A methionine, next in sequence to a lysine, lies at one side of a mostly helical site on the target, an SGNH/GDSL hydrolase family protein from Paenibacillus contaminans. The site also presents aromatic side chains, several alanines and a glycine. The binder is a 63-residue minibinder. All structures and outcomes here are computed, and no experiment supports them.

Target sequence: MEPLNRQSETVTNRAATLFLLGDSISLQYSPYLRKMLGGKYRLVQKENPDEAMRNLDNPTGGNGGDSRMVLDYLLQREAAGVMNEDALILNCGLHDIKRKSDTRNLQVSPVDYESNLKQILALIARCNIPFLWIRTTPVEDERHNRLSSEFHRYNQDVEIYNGIADRLMLEAGVPILDLNGFTRSLGDGVYCDHVHYTEAARAQQAAYIAGFLASYMK

Starting binder sequence: NEQKKLLLKQFKKLVDQFLKAMDEDDDETDELIEILQELGKAFFKDDEDKMEKFAELLEKFFE

Backbone model:
């Protein structure tokens, strides 16, 4: 498998730029990831991460949100001509699978999730930018739904949506980082609220991602 | 499988040390980052040579 699709034979004096676009999970592990990448790579994120950190359940500022919000944001970046990073690292799914507690309706249906990801893939192909997909992390149903009254999540939906994304990314030849499997391997006690991880787990996730990037990019 | 479980336990210990040191910009923190990256490579490949090299790195680092 070829690492990032770049002119790698040319040594440059600047660090490669990696654009990380994800939800609150990525916002929480990214400080550790940025430190672990050091001067080797420069991690770029959506603007206003501090605003996004004020309410992790409400995707504002640097939070990418659901797949529709991600698609809309990337379309704006494409239209502005700023898709110039050396690689894009992307996840979305946790906001998509939010179910209203009263109606149980999904925020983004599986059909719409698939359609949004197809459009994202088409956009990335037009931009000819190297692309890495991160699988959506697990949910503990009992814990989540006891601690969150306004919306619910179910791990079965995580599995269904990861299945949709897996198929599309494999068909497109996009590398997949299994953060879901890694996070499950950490064992019990990794959540600090309904869906977010302890600081130790965030750092462990960041180290896993950093190691993948080091292996993938050689 | 048992090698991966041991490696994960060591990985967690190293990450705990990183958390204690991460606000430092010193040679020890930089070395710890390199070790964590090498350990991460081992998780993605079932590569016995890398696991052995990592074990040697741990012994050197923690002496």
């Amino acid at each position: 498998m070829e690492p990032l699709n770049r002119q790698s034979e040319t040594v440059t004096n600047r660090a490669a730029t990696l654009f990380l676009l994800g939800d609150s999970i990525s916002l929480q592990y990214s400080p550790y990831l940025r430190k672990m990448l050091g001067g080797k790579y420069r991690l770029v994120q959506k603007e206003n991460p501090d605003e996004a950190m004020r309410n992790l359940d409400n995707p504002t500022g640097g939070n990418g949100g659901d797949s529709r919000m991600v698609l809309d944001y990337l379309l704006q970046r494409e239209a502005a001509g700023v898709m110039n990073e050396d690689a894009l690292i992307l996840n979305c799914g946790l906001h998509d699978i939010k179910r209203k507690s009263d109606t149980r309706n999904l925020q983004v249906s599986p059909v719409d999730y698939e359609s949004n990801l197809k459009q994202i893939l088409a956009l990335i192909a037009r931009c000819n930018i190297p692309f890495l997909w991160i699988r959506t992390t697990p949910v503990e149903d009992e814990r989540h739904n006891r601690l969150s009254s306004e919306f619910h999540r179910y791990n079965q939906d995580v599995e269904i949506y990861n299945g949709i994304a897996d198929r599309l990314m494999l068909e497109a030849g996009v590398p997949i980082l299994d953060l879901n499997g890694f996070t499950r391997s950490l064992g019990d006690g990794v959540y600090c609220d309904h869906v977010h991880y302890t600081e130790a787990a965030r750092a462990q996730q960041a180290a896993y991602i950093a190691g993948f990037l080091a292996s993938y990019m050689k | 499988n048992e090698q991966k479980k041991l490696l994960l336990k060591q990985f967690k210990k190293l990450v705990d040390q990183f958390l204690k040191a991460m606000d430092e910009d010193d040679d020890e923190t930089d070395e710890l980052i390199e070790i964590l990256q090498e350990l991460g490579k081992a998780f993605f490949k079932d590569d016995e040579d890398k696991m052995e090299k990592f074990a040697e790195l741990l012994e050197k680092f923690f002496e």

The starting design, which is the first running best, meets the target with two helices. The first carries F11, K12, V15, F18, L19 and M22, and the second carries I33, Q37, K41, F43 and F44. Between them, binder D25 forms a salt bridge with target K35.

The first design combines F11D and E24P, and predicted affinity decreases sharply. Binder F11 had rested against target F182, Q204 and A207, while E24 only grazed target K35. The variant cannot be placed reliably. Aspartate brings a charge to a largely nonpolar patch and proline can disrupt a helix, so either change could be responsible.

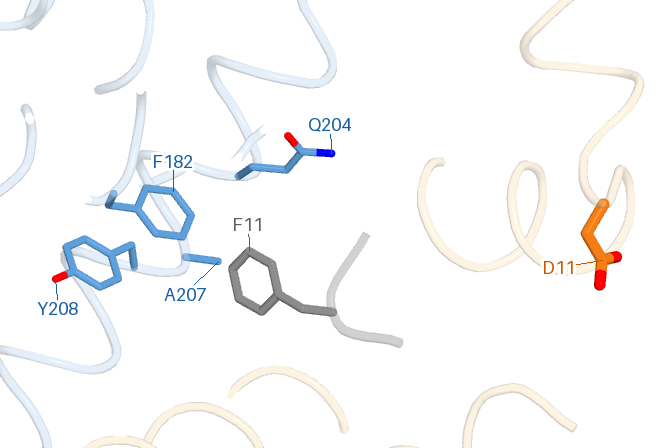
F11D laid onto the earlier pose near target F182, Q204, A207 and Y208, with the old side chain gray, the new one orange and target residues blue. Only one of the repeated predictions is pictured each time, with dashes for its possible hydrogen bonds; the discussion ignores those that don't recur across predictions.

With K12E and G40N, predicted affinity decreases by a wide margin. Binder K12 had lain against target L186 and hydrogen-bonded to its backbone, and G40 had lightly touched target G211. No dependable binding mode emerges. Glutamate cannot donate that hydrogen bond, and asparagine may crowd a close approach between helices, but the two effects are not separated.

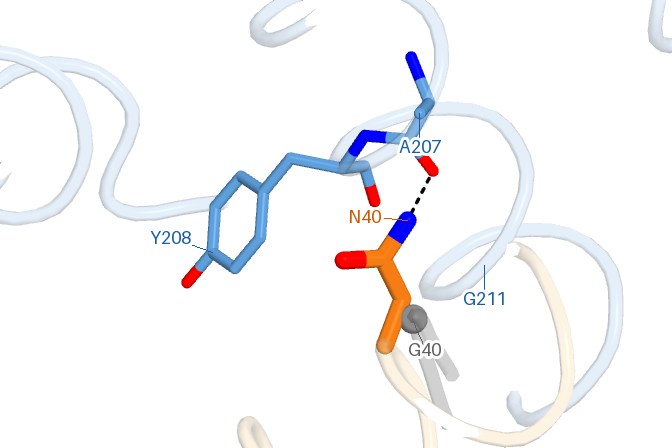
G40N beside target A207, Y208 and G211.

Pairing K12L with V15I produces a large decrease in predicted affinity. Leucine removes the amine that bonded to the backbone of target L186, and isoleucine adds a carbon where binder V15 met target A203 and Q204. The placement of this variant is uncertain, and the loss cannot be assigned to either change.

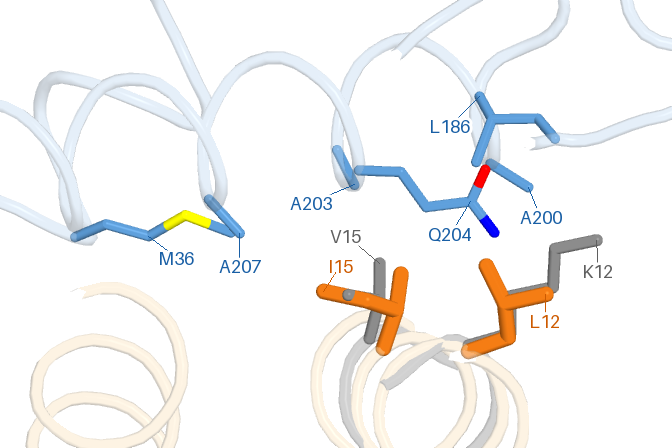
V15I and K12L with target M36, L186, A200, A203, Q204 and A207.

F11I is made alone, and predicted affinity decreases. The contacts of binder F11 with target F182, Q204 and A207 give way to a poorly defined complex. Isoleucine keeps the position nonpolar, so the result suggests that the reach and flat face of the ring also matter.

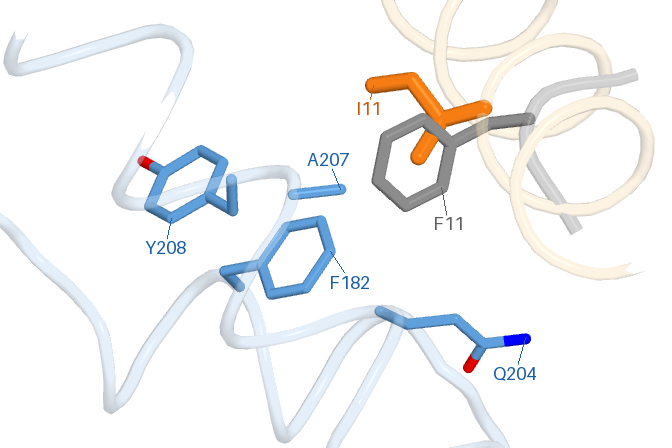
F11I near target F182, Q204, A207 and Y208.

The next change is Q37V, and predicted affinity increases. Binder Q37 had donated a hydrogen bond to the backbone of target M36, whereas valine sits against target A210. Elsewhere, binder F44 loses contact with target G211. A compact nonpolar group plausibly suits the alanine surface better than a flexible amide that must shed water to make its bond. This design becomes the running best, and V37 is carried forward.

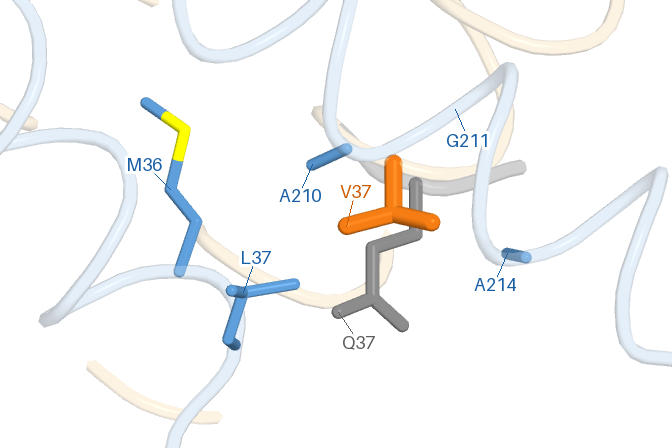
Q37V among target M36, L37, A210, G211 and A214.

For F18M, the decrease in predicted affinity is large. The ring of binder F18 had touched target Y32, K35 and M36, and with methionine the binder finds no convincing position. A narrow, flexible chain probably cannot fill the space among these three residues as a rigid ring does.

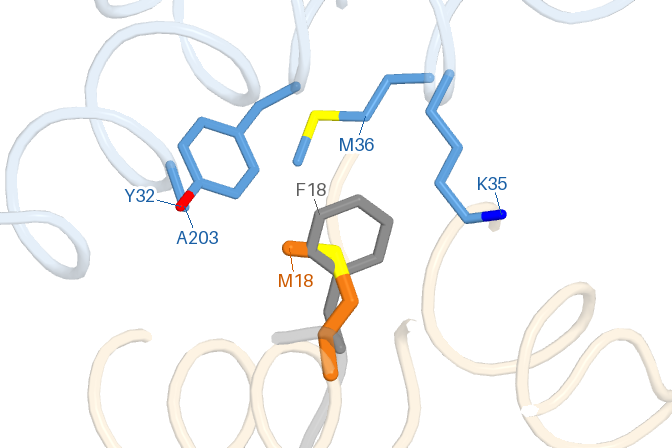
F18M with target Y32, K35, M36 and A203.

When V37Y and F43V are made together, predicted affinity decreases steeply. In the running best, binder V37 meets target A210 and F43 meets target F182 and Y208. The variant adopts a different pose, in which neither new side chain keeps a consistent contact with the target. Tyrosine may be too bulky for the first spot, or valine too short for the second.

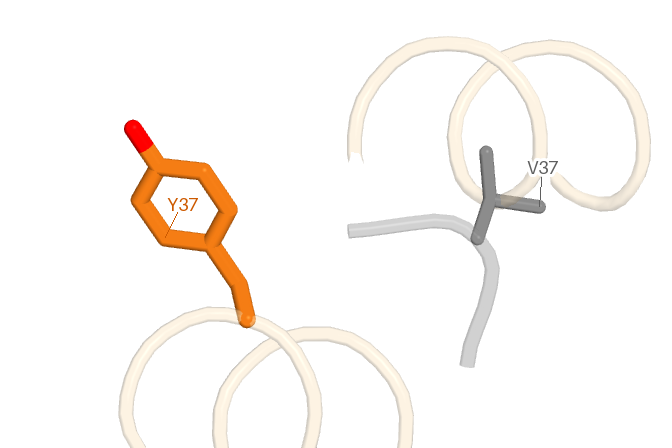
V37Y, with the old binder laid onto the new pose and no target residue close enough to be drawn.

L36F brings a strong decrease in predicted affinity. Binder L36 makes only marginal contact with target M36 and A207, and the phenylalanine variant has no well-defined pose. So light a contact does not explain the loss, although a larger ring might obstruct the target or disturb the binder's own helices.

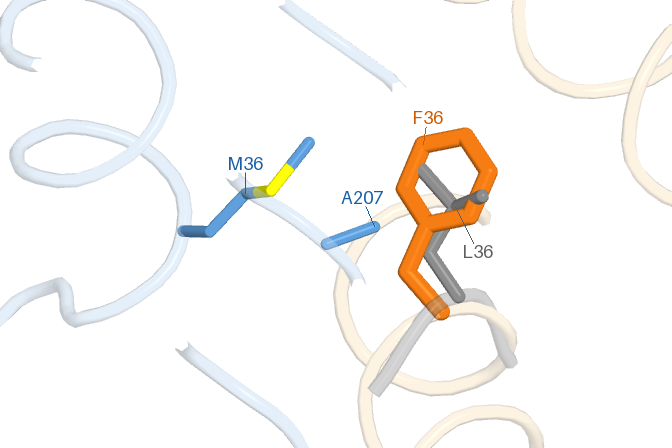
Binder change L36F near target M36 and A207.

After V15L, predicted affinity decreases substantially. Binder V15 fits against target A203 and Q204, but no reliable arrangement is found with leucine. Both side chains are nonpolar, which points to shape. Leucine branches one carbon farther from the backbone and may push into the target helix.

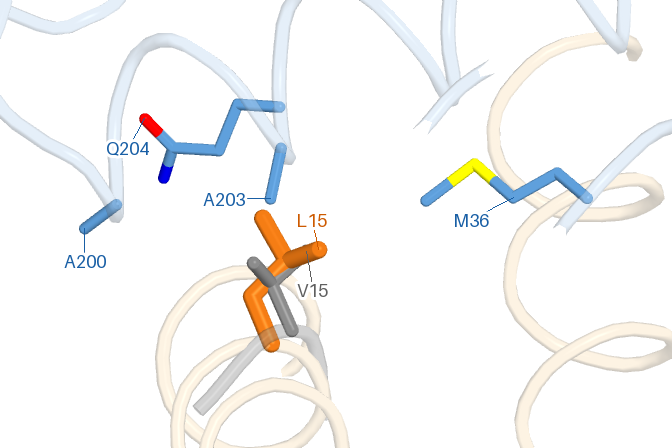
V15L with target M36, A200, A203 and Q204.

F18Y adds a hydroxyl to the ring, and predicted affinity decreases. Of the three target residues that binder F18 touches, Y32, K35 and M36, tyrosine keeps only M36. A backbone hydrogen bond between binder E24 and target K35, present in the running best, also disappears. The hydroxyl may force the ring out of position, and together with F18M this suggests a close fit to phenylalanine.

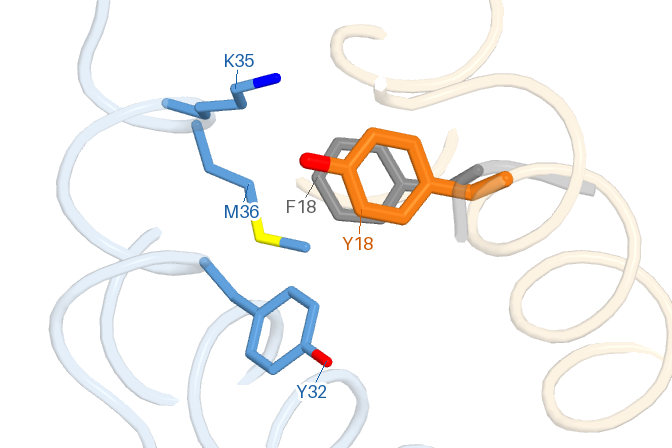
F18Y beside target Y32, K35 and M36.

The combination of L36I and K41R gives a large decrease in predicted affinity. Binder I36 contacts target A207 more fully than leucine did. Binder K41 had lain against target G211 and A214, near the like charge of target K218, while arginine meets A214 and S215. The pose shifts, bringing binder L8 onto target S185 and binder F44 onto target G211. However, binder F18 leaves target Y32, and binder M22 and E24 lose their backbone hydrogen bonds to target K35. These losses appear to outweigh the gains, though which change drives the shift is unresolved.

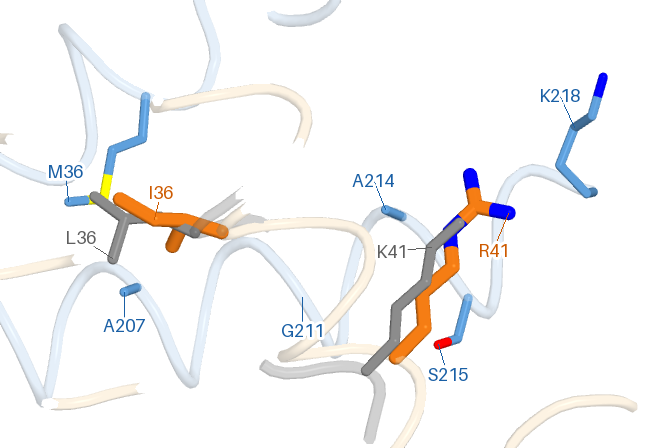
K41R and L36I with target M36, A207, G211, A214, S215 and K218.

With L19Y and K41A in place, predicted affinity decreases greatly. Binder L19 had touched target Y32, A200 and A203; tyrosine keeps Y32 but trades both alanines for E199. Alanine at binder position 41 retains target G211 and gives up A214, and binder L8 gains contact with target S185. Removing the positive charge near target K218 should help, so reduced nonpolar contact at one or both positions is a likelier cause.

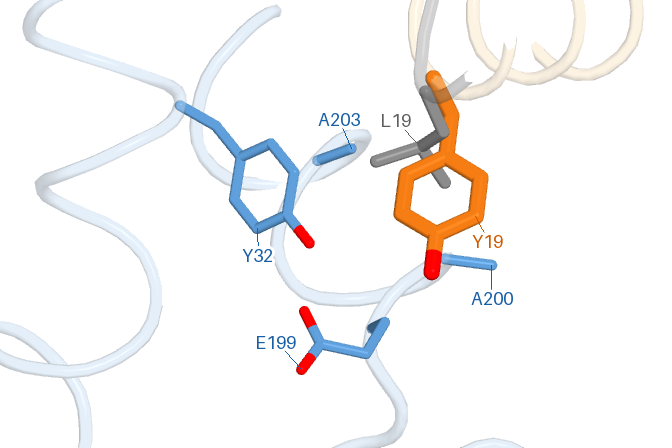
L19Y near target Y32, E199, A200 and A203.

L19W and V37S are tested together, and predicted affinity again decreases sharply. The variant has no trustworthy pose. Tryptophan may overfill the space that binder L19 occupies beside target Y32, A200 and A203, while serine offers target A210 less nonpolar surface than valine does. Either could account for the result.

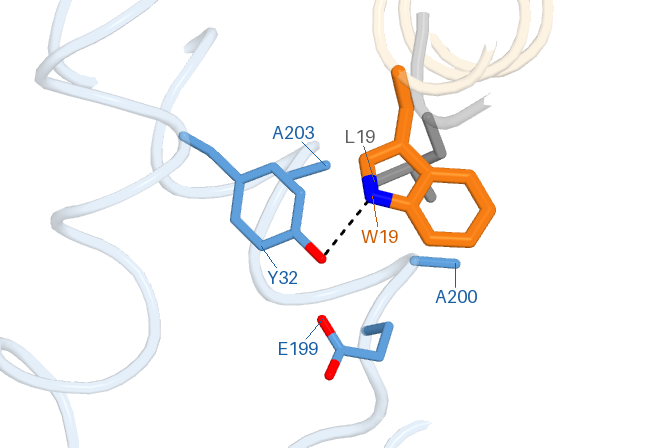
L19W near target Y32, E199, A200 and A203.

The single change L36K leads to a large decrease in predicted affinity. The leucine had only brushed target M36 and A207, yet the lysine variant cannot be positioned with confidence. A charge is probably costly in these nonpolar surroundings. Along with L36F, this hints that the leucine supports the binder's fold or fit more than its contacts indicate.

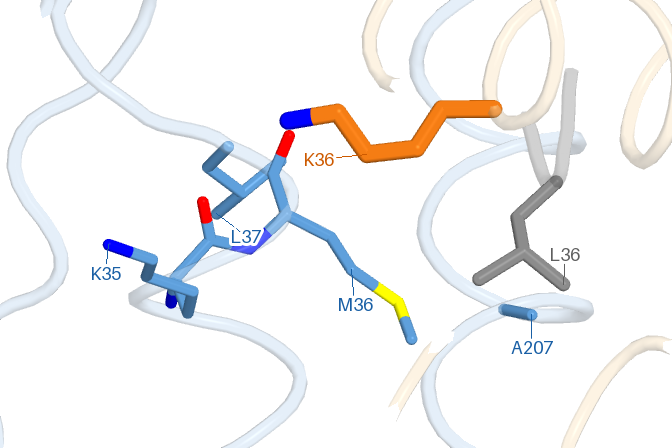
Binder change L36K laid onto the earlier pose near target K35, M36, L37 and A207.

For L7A with F11V, predicted affinity decreases heavily. Binder position 7 has no persistent target contact in either form. Valine at position 11 loses target F182 and A207 and only skims Q204. Binder V15 gains target A200 and binder M22 gains target P31 and K35, but binder K12 loses both its hydrogen bond and its side-chain contact with target L186. Loss of the ring is the likelier cause, in keeping with F11I, although L7A may contribute.

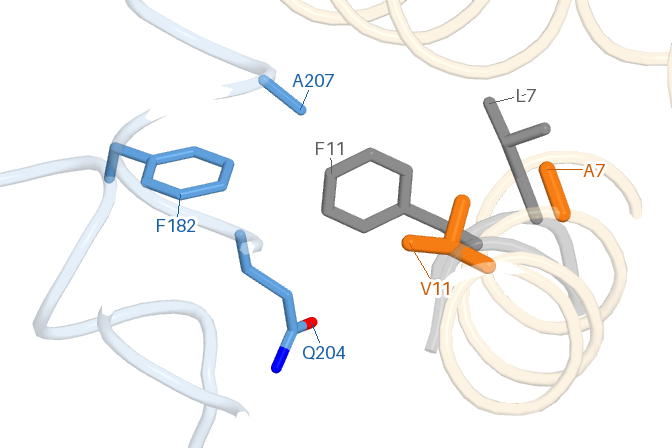
F11V and L7A with target F182, Q204 and A207.

V15I is then paired with F44Y, and predicted affinity increases. Binder I15 keeps target A203 and Q204 and adds A200. Binder Y44 keeps target F212 and exchanges Y208 for L177 and S215. Elsewhere, binder K12 moves from target L186 to A200 and loses its hydrogen bond, binder L19 trades target A203 for E199, and binder M22 gains contact with target K35. Isoleucine, unlike leucine, keeps valine's branching next to the backbone, which may let it cover more surface without crowding. The tyrosine hydroxyl may suit the more polar surroundings of target S215. Neither change is isolated, and because V15I also appeared in the unfavorable pairing with K12L, its effect may depend on its companion. Both changes are kept in the new running best.

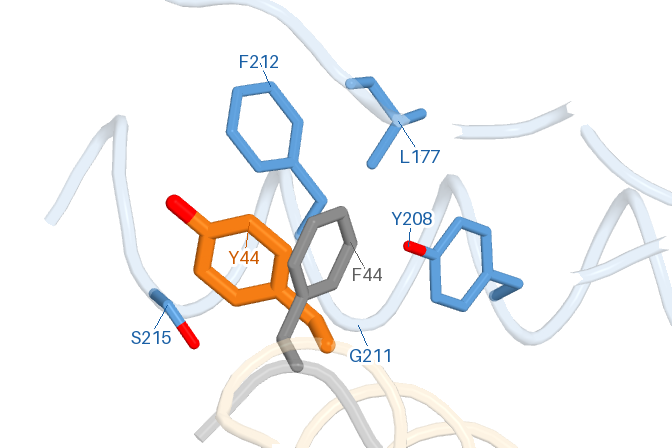
F44Y among target L177, Y208, G211, F212 and S215.

This last design, carrying V15I, Q37V and F44Y, is the best overall. Its predicted affinity is far higher than that of the start, and its interface is modelled with confidence.

Final binder sequence: NEQKKLLLKQFKKLIDQFLKAMDEDDDETDELIEILVELGKAFYKDDEDKMEKFAELLEKFFE

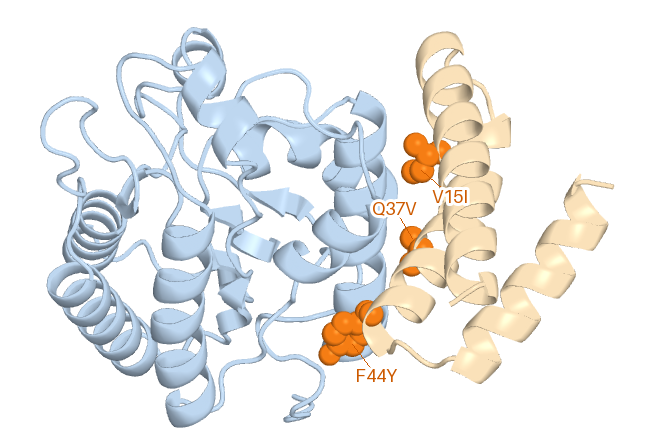
The whole final complex, with the target pale blue, the binder pale orange and side chains that differ from the start as orange spheres.

For this target, the predictions favor a largely nonpolar face spread across two helices. On the binder's first helix, they favor phenylalanine at position 11 against target F182, Q204 and A207, and at position 18 against target K35 and M36. Position 15 suits isoleucine or valine against target A203 and Q204, while L19 and M22 cover target Y32. On the second helix, binder I33 meets target K35 and M36, and position 37 suits a small nonpolar side chain against target A210. Aromatic rings at binder positions 43 and 44 cover target F182, Y208 and F212, with tyrosine at 44 also reaching L177 and S215.

The predictions disfavor replacing binder F11 or F18, even conservatively, and they disfavor leucine at position 15 and a ring or a positive charge in place of binder L36. Larger aromatics at positions 19 and 37 and replacements of K12, G40, K41 or F43 also accompany lower predicted affinity, but only in paired changes, so those cautions are less certain.